How can a small protein hold on to a surface where charged side chains lie among greasy ones? The site here, on a GTP-binding protein from Heimdallarchaeum, is mostly helical and mixes arginines and acidic residues with exposed hydrophobic groups. Covering it means displacing water, which is favorable for some of these groups and costly for others.

Target sequence: MLTFKILFIGDNSVGKTTLFKKIVQNEKNKEKIPSLKAEIVKVYRTIQGEEVAFELYDLPARELLSSPQRTKWYLGTDGAFIVFDITKAETFRRVTFWLEQLINYNRKGKIPIVLVGNKIDMRDNPNVRNRTLNPIDAQAFCLRLNRTSAREGINNEFFEVSAISGKGLTQLLDALAKNIYNHHKKIK

The starting design, a helical minibinder of 93 residues: MSREDLSPEEQAADDRVVEIQLAGKAESTLFMIRQGFPPEAEARASVRRLRRRAREEGALRPIADDVDPDGDPEATFRRYLELFEEEADRNYR

Predicted starting complex, target first:
């Protein structure tokens, strides 16, 4: 059975762990893999008639940045969720920082990502509503990534969600899983 | 889809994204330099790549003169990020 590694990355304050937990909570057929420092959950999909496994990794940002063993967490990653907070422009700026770390350490180069703009529930809050990131910027980010990775057959996508409410979550894993599978088949 | 197929609003977003991507790449490079990761020759090559990109990217061309191609890599990337954050404050205010 093909098994792919998916990493959740982004700043600590973006709601990455809440998103991870909500995605995993929605999975009926799942298996927790023991680890001292990471939350690792194995889930399954059938793609084009083939049963495929995905290992979802969530770690604190400090483990991905400061740990002596940080490179092992990136190694062999087949796709990633890169999460930012739509109310904090600096977390969107750091999407490229996280992407560069991923590419530098995964030993596979460019891989499919799903860019996740979290906290859309905050758009109803008048104190922050005018400071939320316009989705056109994140859409442009993915379009630019896709232009520069067309030769690798990589499709990168952007979704807005609320991890707290669960709004927008249903298609995240399926989109990334499909793109990882398609990329794997093109590079064999 | 080429840039000329984009609406004026989409073109403005593309311009902001270029700056964000360059800043994130520079921040990642600075992070790696502080870890001692690339050999000095490779780090200096990265400084020259930064200068070339700043000269080629229209919105960043004024920053290119502040990049010394023979400068210390850590100081160079730190200085570039300072200049970028000043520009980003104007763009995302």
């Amino acid at each position: 059975m093909l098994t792919f590694k998916i990493l959740f990355i982004g700043d600590n304050s973006v709601g990455k762990t809440t998103l991870f937990k909500k995605i995993v909570q929605n999975e009926k057929n799942k298996e927790k893999i023991p680890s001292l420092k990471a939350e690792i959950v194995k889930v399954y999909r059938t793609i084009q008639g083939e049963e495929v496994a995905f290992e979802l990794y969530d770690l604190p940002a400090r483990e991905l940045l400061s740990s002596p063993q940080r490179t092992k967490w990136y190694l062999g990653t087949d796709g990633a969720f890169i999460v930012f907070d739509i109310t904090k422009a600096e977390t969107f700026r750091r999407v490229t920082f996280w992407l560069e770390q991923l590419i530098n350490y995964n030993r596979k180069g460019k891989i499919p990502i799903v860019l996740v703009g979290n906290k859309i529930d905050m758009r109803d809050n008048p104190n922050v509503r005018n400071r939320t990131l316009n989705p056109i910027d994140a859409q442009a980010f993915c379009l630019r990534l896709n232009r520069t990775s067309a030769r690798e057959g990589i499709n990168n996508e952007f979704f807005e969600v609320s991890a707290i409410s669960g709004k927008g979550l249903t298609q995240l894993l399926d989109a990334l899983a499909k793109n990882i599978y398609n990329h794997h088949k093109k590079i064999k | 889809m080429s840039r000329e197929d984009l609406s004026p609003e989409e073109q403005a977003a593309d311009d902001r994204v270029v700056e964000i991507q360059l800043a994130g790449k520079a921040e990642s490079t600075l992070f790696m330099i502080r870890q001692g990761f690339p050999p000095e020759a490779e780090a200096r090559a990265s400084v020259r790549r930064l200068r070339r990109r700043a000269r080629e990217e229209g919105a960043l061309r004024p920053i290119a003169d502040d990049v010394d191609p023979d400068g210390d890599p850590e100081a160079t990337f730190r200085r570039y990020l300072e200049l970028f954050e000043e520009e980003a404050d104007r763009n995302y205010r």

Every structure and outcome here is a computed prediction, and no binding has been measured. Each round makes its substitutions in the best design so far, and they are carried forward only if they improve on it.

## Round 1: Q21→H and T76→V

Would dropping Q21→H with T76→V from the panel mean missing a better binder?

Result: No, predicted binding is about the same. On the binder's first helix, Q21 rests against target F141 and R144, whereas histidine leans on T96. Position 76, on the fourth helix, makes no lasting contact. The backbone of binder V67 gains a hydrogen bond to target R144 while binder F84 and E85 let go of target R93, so gains and losses may cancel.

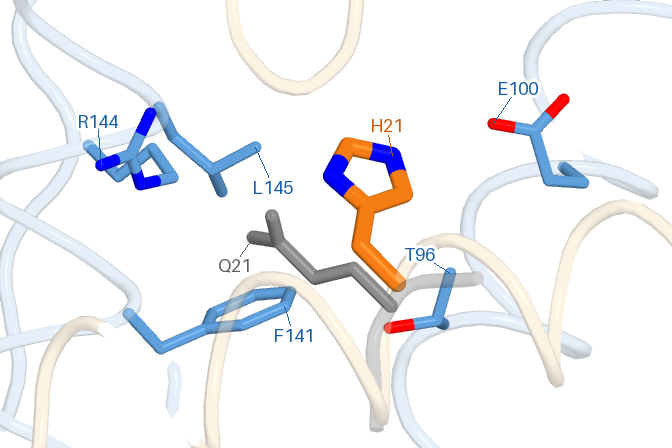
Q21→H, with the old side chain gray, the new one orange, and target residues including T96, F141 and R144 blue. In every panel, a dashed line is a polar contact in that particular model; the description keeps to bonds found in a majority of the models.

## Round 2: V17→D and G24→N

Does the variant with V17→D and G24→N bind more tightly or more loosely than the best design so far?

Result: Far more loosely, by prediction. Binder V17 sits against target D137, A140 and F141, and G24 grazes target R93, T96 and F97. The variant cannot be placed reliably. Plausibly, aspartate is repelled by D137, or asparagine crowds a gap that suits glycine.

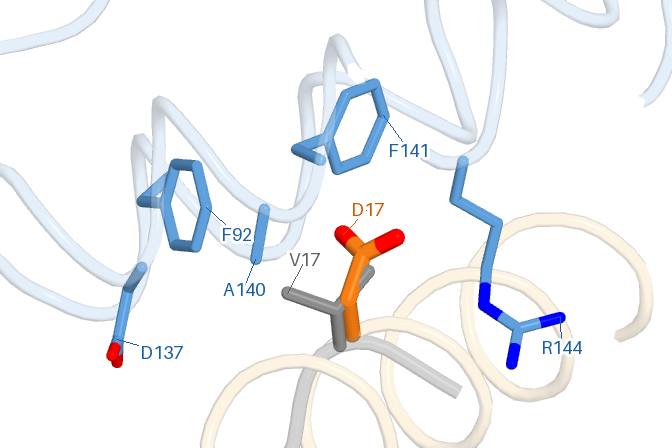
V17→D, overlaid on the earlier pose, with target D137, A140 and F141.

## Round 3: D14→N and E27→F

Could D14→N with E27→F cost the binder some of its grip?

Result: Yes, the modelled grip loosens greatly. Binder D14 forms salt bridges with target R144 and R147, while E27 pairs with target R93 and R94 and lies against F97. No dependable pose emerges. Both substitutions remove a negative charge facing arginines, so either could be responsible.

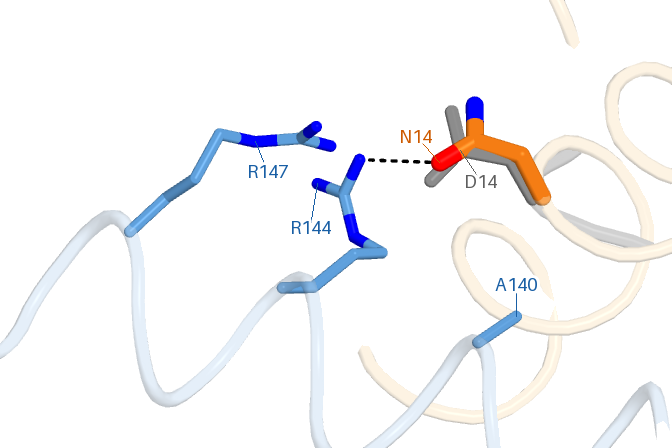
D14→N beside target A140, R144 and R147.

## Round 4: E10→M and Q21→N

Is E10→M with Q21→N deleterious to binding?

Result: No, it is predicted to be neutral. Methionine keeps binder E10's contact with target I136 and also reaches A140 and L143. Binder N21 leaves target F141 and R144 to hydrogen bond with T96. The wider hydrophobic contact brings no net gain in this pairing.

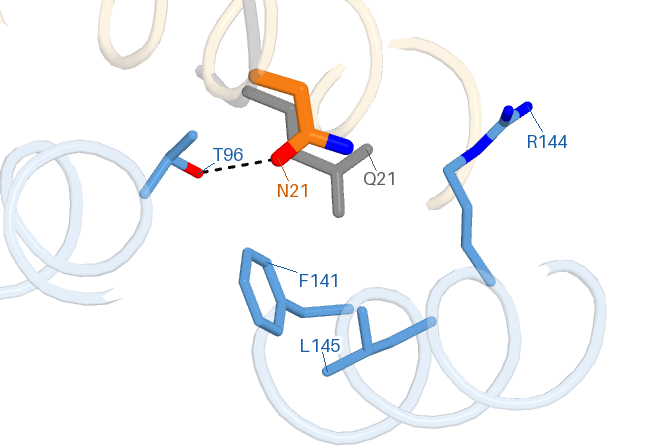
Q21→N among target T96, F141 and R144.

## Round 5: A13→F and E27→F

If we set aside A13→F with E27→F, do we overlook a better binder?

Result: No, computed binding declines sharply. Binder A13 fits against target I136 and D137, where a phenyl ring may lack room, and phenylalanine cannot replace the salt bridges of binder E27. Both explanations are inferences, since the variant has no trustworthy placement.

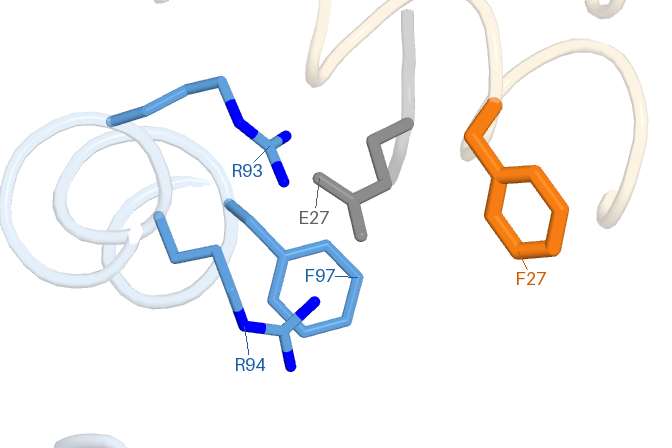
E27→F, superimposed on the earlier pose, with target R93, R94 and F97.

## Round 6: E9→L and F84→L

Do E9→L and F84→L make binding tighter or looser?

Result: Neither; the variant is expected to bind about as well. Binder E9 lies against target I136, which leucine only brushes. On the fourth helix, L84 loses the phenylalanine's contact with target R93, and binder E85 loses its salt bridge there. These contacts appear dispensable.

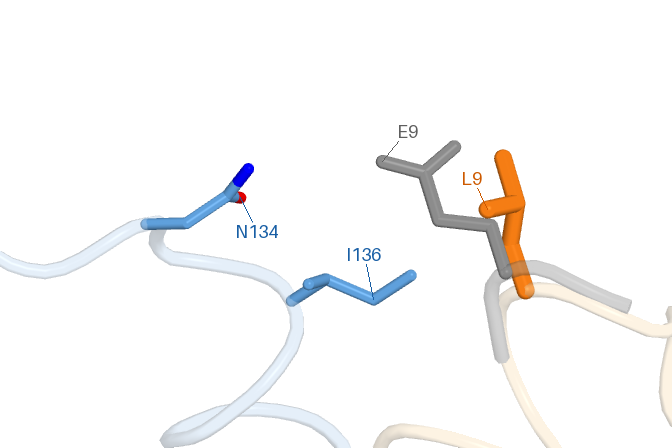
E9→L near target N134 and I136.

## Round 7: Q21→E and F31→D

Might Q21→E with F31→D weaken the binder's hold?

Result: No, the predicted hold tightens. Binder E21 gives up glutamine's contact with target F141 but adds a salt bridge to R144. Binder F31 lies against target L65, F97 and Q101; aspartate instead pairs with R70 and hydrogen bonds to Q101.

Elsewhere, binder S28 and Q35 gain hydrogen bonds to target N104 and S67, respectively, and binder D89 pairs with target R93, while binder V18 eases off target R144. Matching acids to arginines probably helps, though neither substitution can be credited alone. Both are carried forward.

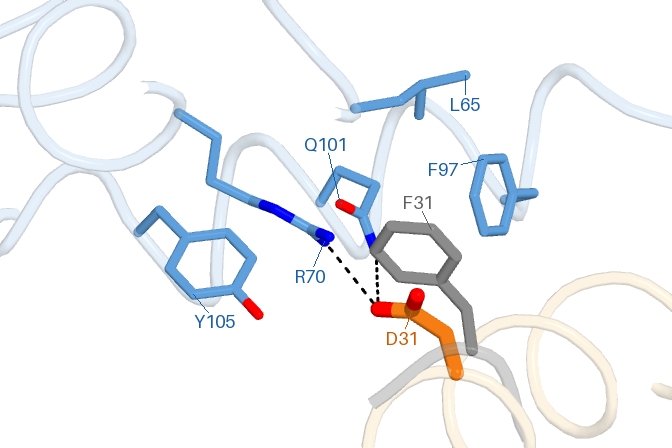
F31→D with target L65, R70, F97 and Q101.

## Round 8: I20→D and E27→I

Do I20→D and E27→I harm binding?

Result: Yes, the predicted harm is large. Binder I20 nestles against target F92 and R93, and E27 now pairs with target R94 while touching F97. The variant finds no convincing pose, perhaps because it pushes a charge against an aromatic surface while removing one from a salt bridge.

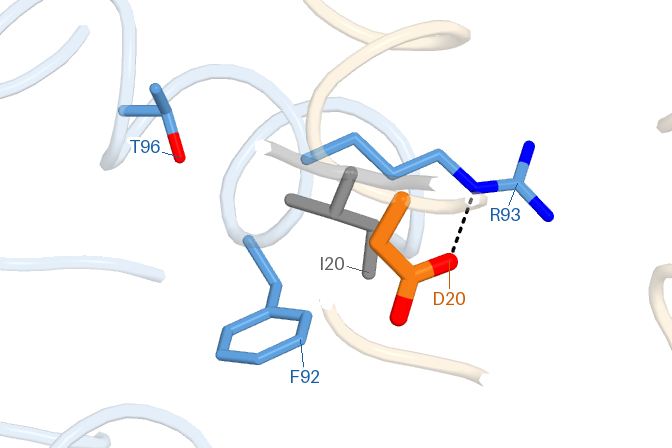
I20→D beside target F92, R93 and T96.

## Round 9: D89→E and Y92→H

Would leaving out D89→E with Y92→H lose us a better binder?

Result: No, modelled binding declines. Binder D89 pairs with target R93, and binder Y92, in the terminal loop, touches target L133. Neither replacement keeps a steady contact. Conserving a charge evidently does not guarantee conserving its salt bridge.

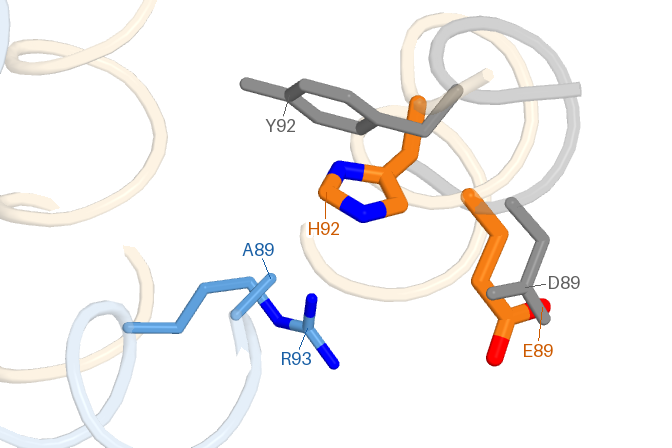
Y92→H and D89→E near target A89 and R93, with the old binder overlaid on the new pose.

## Round 10: V18→L and E27→L

With V18→L and E27→L, is the target held more tightly or more loosely?

Result: More loosely, according to the prediction. Binder L18 settles against target R144, which valine only skims. Binder L27 still touches target F97 but cannot pair with R94, and the bridge from binder D89 to target R93 also goes. The added packing seems not to repay the lost charge pairing.

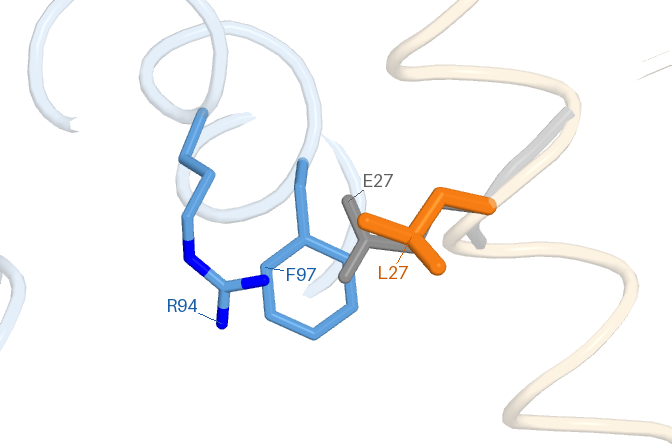
E27→L with target R94 and F97.

## Round 11: S2→A and D89→R

Could S2→A with D89→R loosen the grip?

Result: No, the computed grip tightens. Binder position 2 has no steady contact either way. Binder R89 trades a salt bridge with target R93 for packing against it, despite their like charges, and the backbone of binder Y92 gains a hydrogen bond to that same arginine. A better seated tail may outweigh the repulsion. Both substitutions are carried forward.

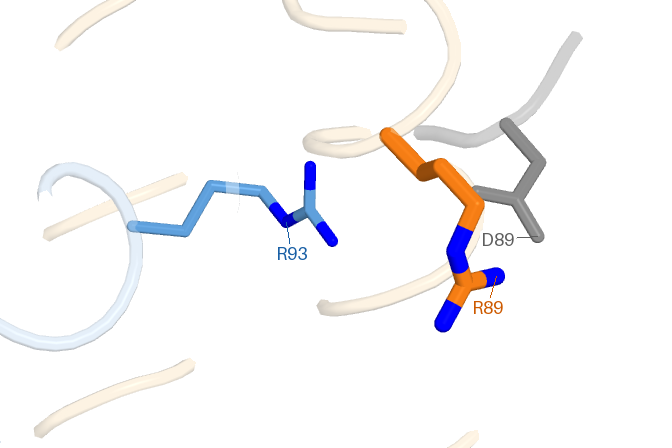
D89→R beside target R93, with the old binder superimposed on the new pose.

## Round 12: A13→D and D14→L

Is A13→D with D14→L detrimental to binding?

Result: Yes, severely so in the prediction. No reliable pose is available, but the old contacts suggest reasons. Aspartate at binder position 13 would face the like charge of target D137, and leucine cannot reproduce binder D14's salt bridges to target R144 and R147.

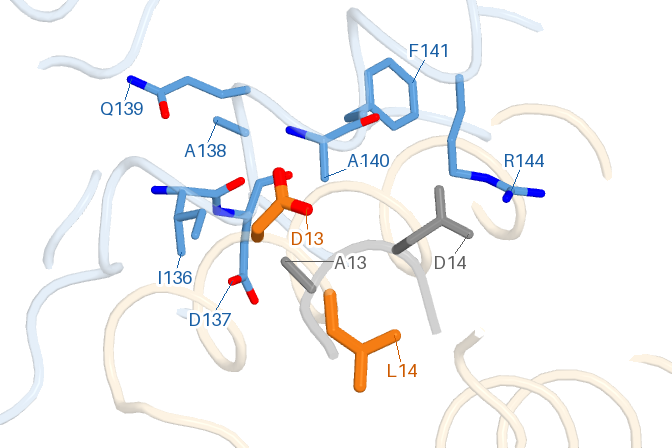
D14→L and A13→D, overlaid on the earlier pose, with target I136, D137, A140 and R144.

## Round 13: V18→A and G58→P

Would discarding V18→A with G58→P mean passing over a better binder?

Result: No, predicted binding falls. Binder position 18 only grazes target R144 before and after, and position 58 has no steady contact. Binder V17 gains contact with target D137, but binder Y92 loses its packing and backbone hydrogen bond with target R93. Proline may disturb the third helix; contacts at the substituted positions do not explain the decline.

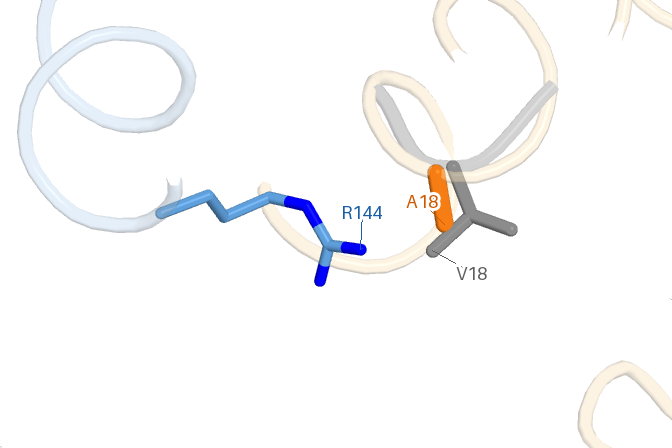
V18→A near target R144.

## Round 14: L6→M and E21→I

Does L6→M with E21→I give tighter or looser binding than the best design so far?

Result: Much looser, as modelled. Binder I21 touches target F141 and R144 but lacks glutamate's salt bridge, and M6 loses leucine's faint loop contact with target L143 and R147. Binder V18 gains packing against target R144 as D14 and V17 lose theirs, and D14 also parts from target R147. Since neutral residues at position 21 are tolerated in earlier rounds, this wider disturbance may matter more than the lost charge alone.

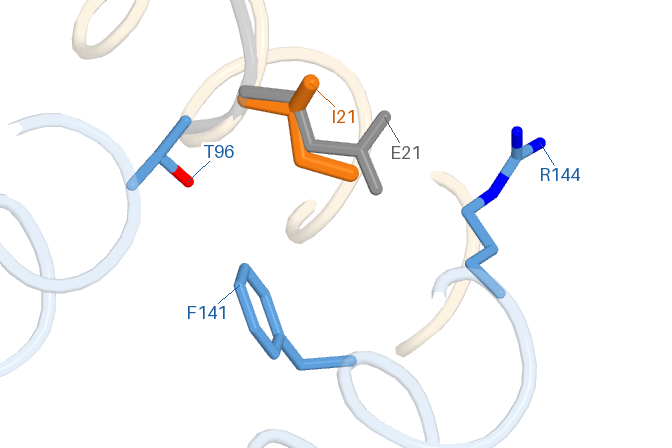
E21→I among target T96, F141 and R144.

## Round 15: A13→H and D14→Q

Could A13→H with D14→Q cost some hold on the target?

Result: Yes, the predicted hold weakens greatly. Binder H13 keeps alanine's contacts with target I136 and D137 and adds a hydrogen bond to D137. Binder Q14, however, loses aspartate's salt bridges and hardly reaches target R144. Although binder V17 gains target D137, binder E9 and E10 leave target I136, and binder S28 loses its bond to target N104. The missing acid, the added bulk, or both may unseat the helix.

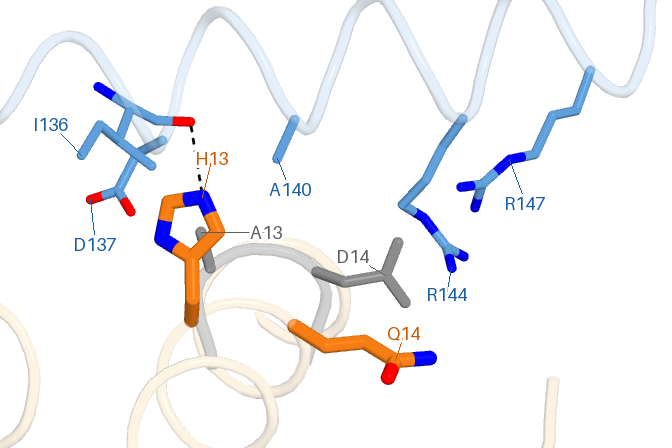
A13→H and D14→Q with target I136, D137, R144 and R147.

## Round 16: E27→R and Y92→L

Are E27→R and Y92→L together deleterious?

Result: Yes, binding is expected to weaken. Binder R27 stays against target F97 but turns a salt bridge with R94 into a meeting of like charges. Binder L92 keeps tyrosine's packing with target F92, R93 and L133, yet loses contact with D137 and the hydrogen bonds to D137 and R93. Packing alone appears insufficient at one or both positions.

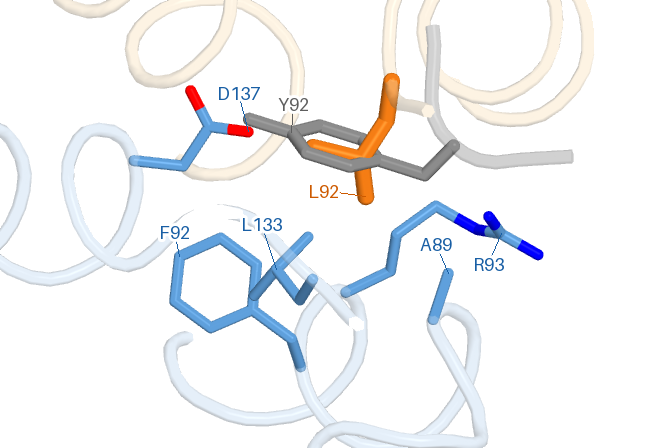
Y92→L among target F92, R93, L133 and D137.

## Round 17: E19→A and I20→V

If E19→A with I20→V leaves the panel, do we miss a better binder?

Result: Yes, keep it; it is predicted to bind better. Binder position 19 has no steady contact in either form. Binder V20 retains isoleucine's contact with target R93 but gives up F92. Alanine's preference for helices might help, though the contacts do not explain the gain. Both substitutions are carried forward.

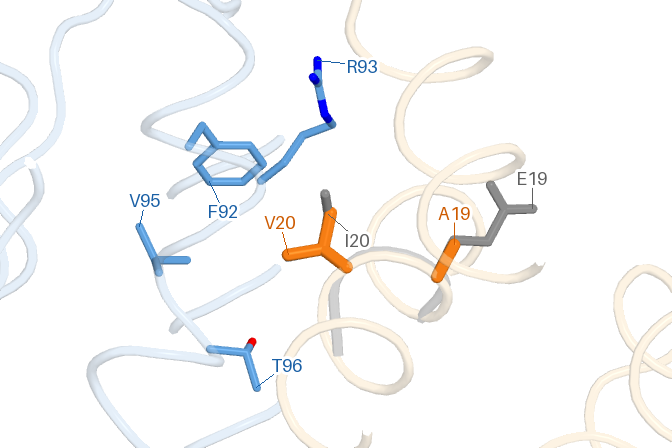
I20→V and E19→A with target F92, R93, V95 and T96.

## What this target wants

The best design overall comes from round 17 and carries S2→A, E19→A, I20→V, Q21→E, F31→D and D89→R. It is predicted to bind far better than the start, with a confidently modelled interface.

Final sequence: MAREDLSPEEQAADDRVVAVELAGKAESTLDMIRQGFPPEAEARASVRRLRRRAREEGALRPIADDVDPDGDPEATFRRYLELFEEEARRNYR

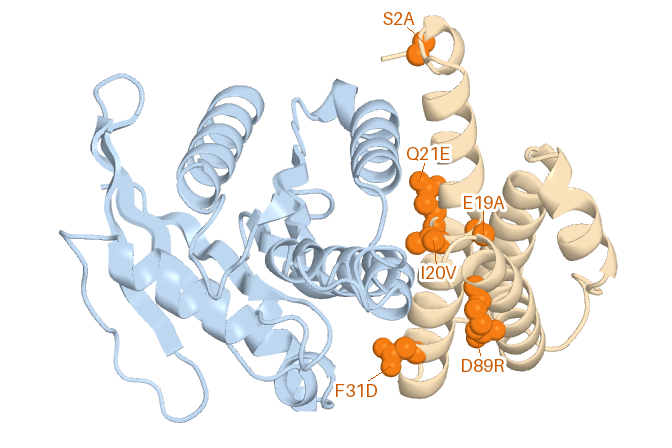
The final complex, with the target pale blue, the binder pale orange, and side chains that differ from the start as orange spheres.

The predictions favor a first helix that offers acids to the target's arginines: binder D14 to R144 and R147, E21 to R144, E27 to R94, and D31 to R70. Binder R16 and K25 supply the opposite pairing, with target D137 and E100, while binder S28 and Q35 add hydrogen bonds. Between the charges, the favored design has compact nonpolar side chains, with alanine at position 13 and valine at 17 and 20.

At the binder's tail, the predictions favor tyrosine at 92, which combines packing with hydrogen bonding. They also accommodate arginine at 89 against target R93, so charge alone is an incomplete guide.

The predictions disfavor variants that remove the acid at binder position 14 or 27, enlarge 13, put aspartate at 17 or 20, or replace Y92. Because every substitution is tested with a partner, the warnings that recur across rounds, especially for positions 14 and 27, deserve the most weight.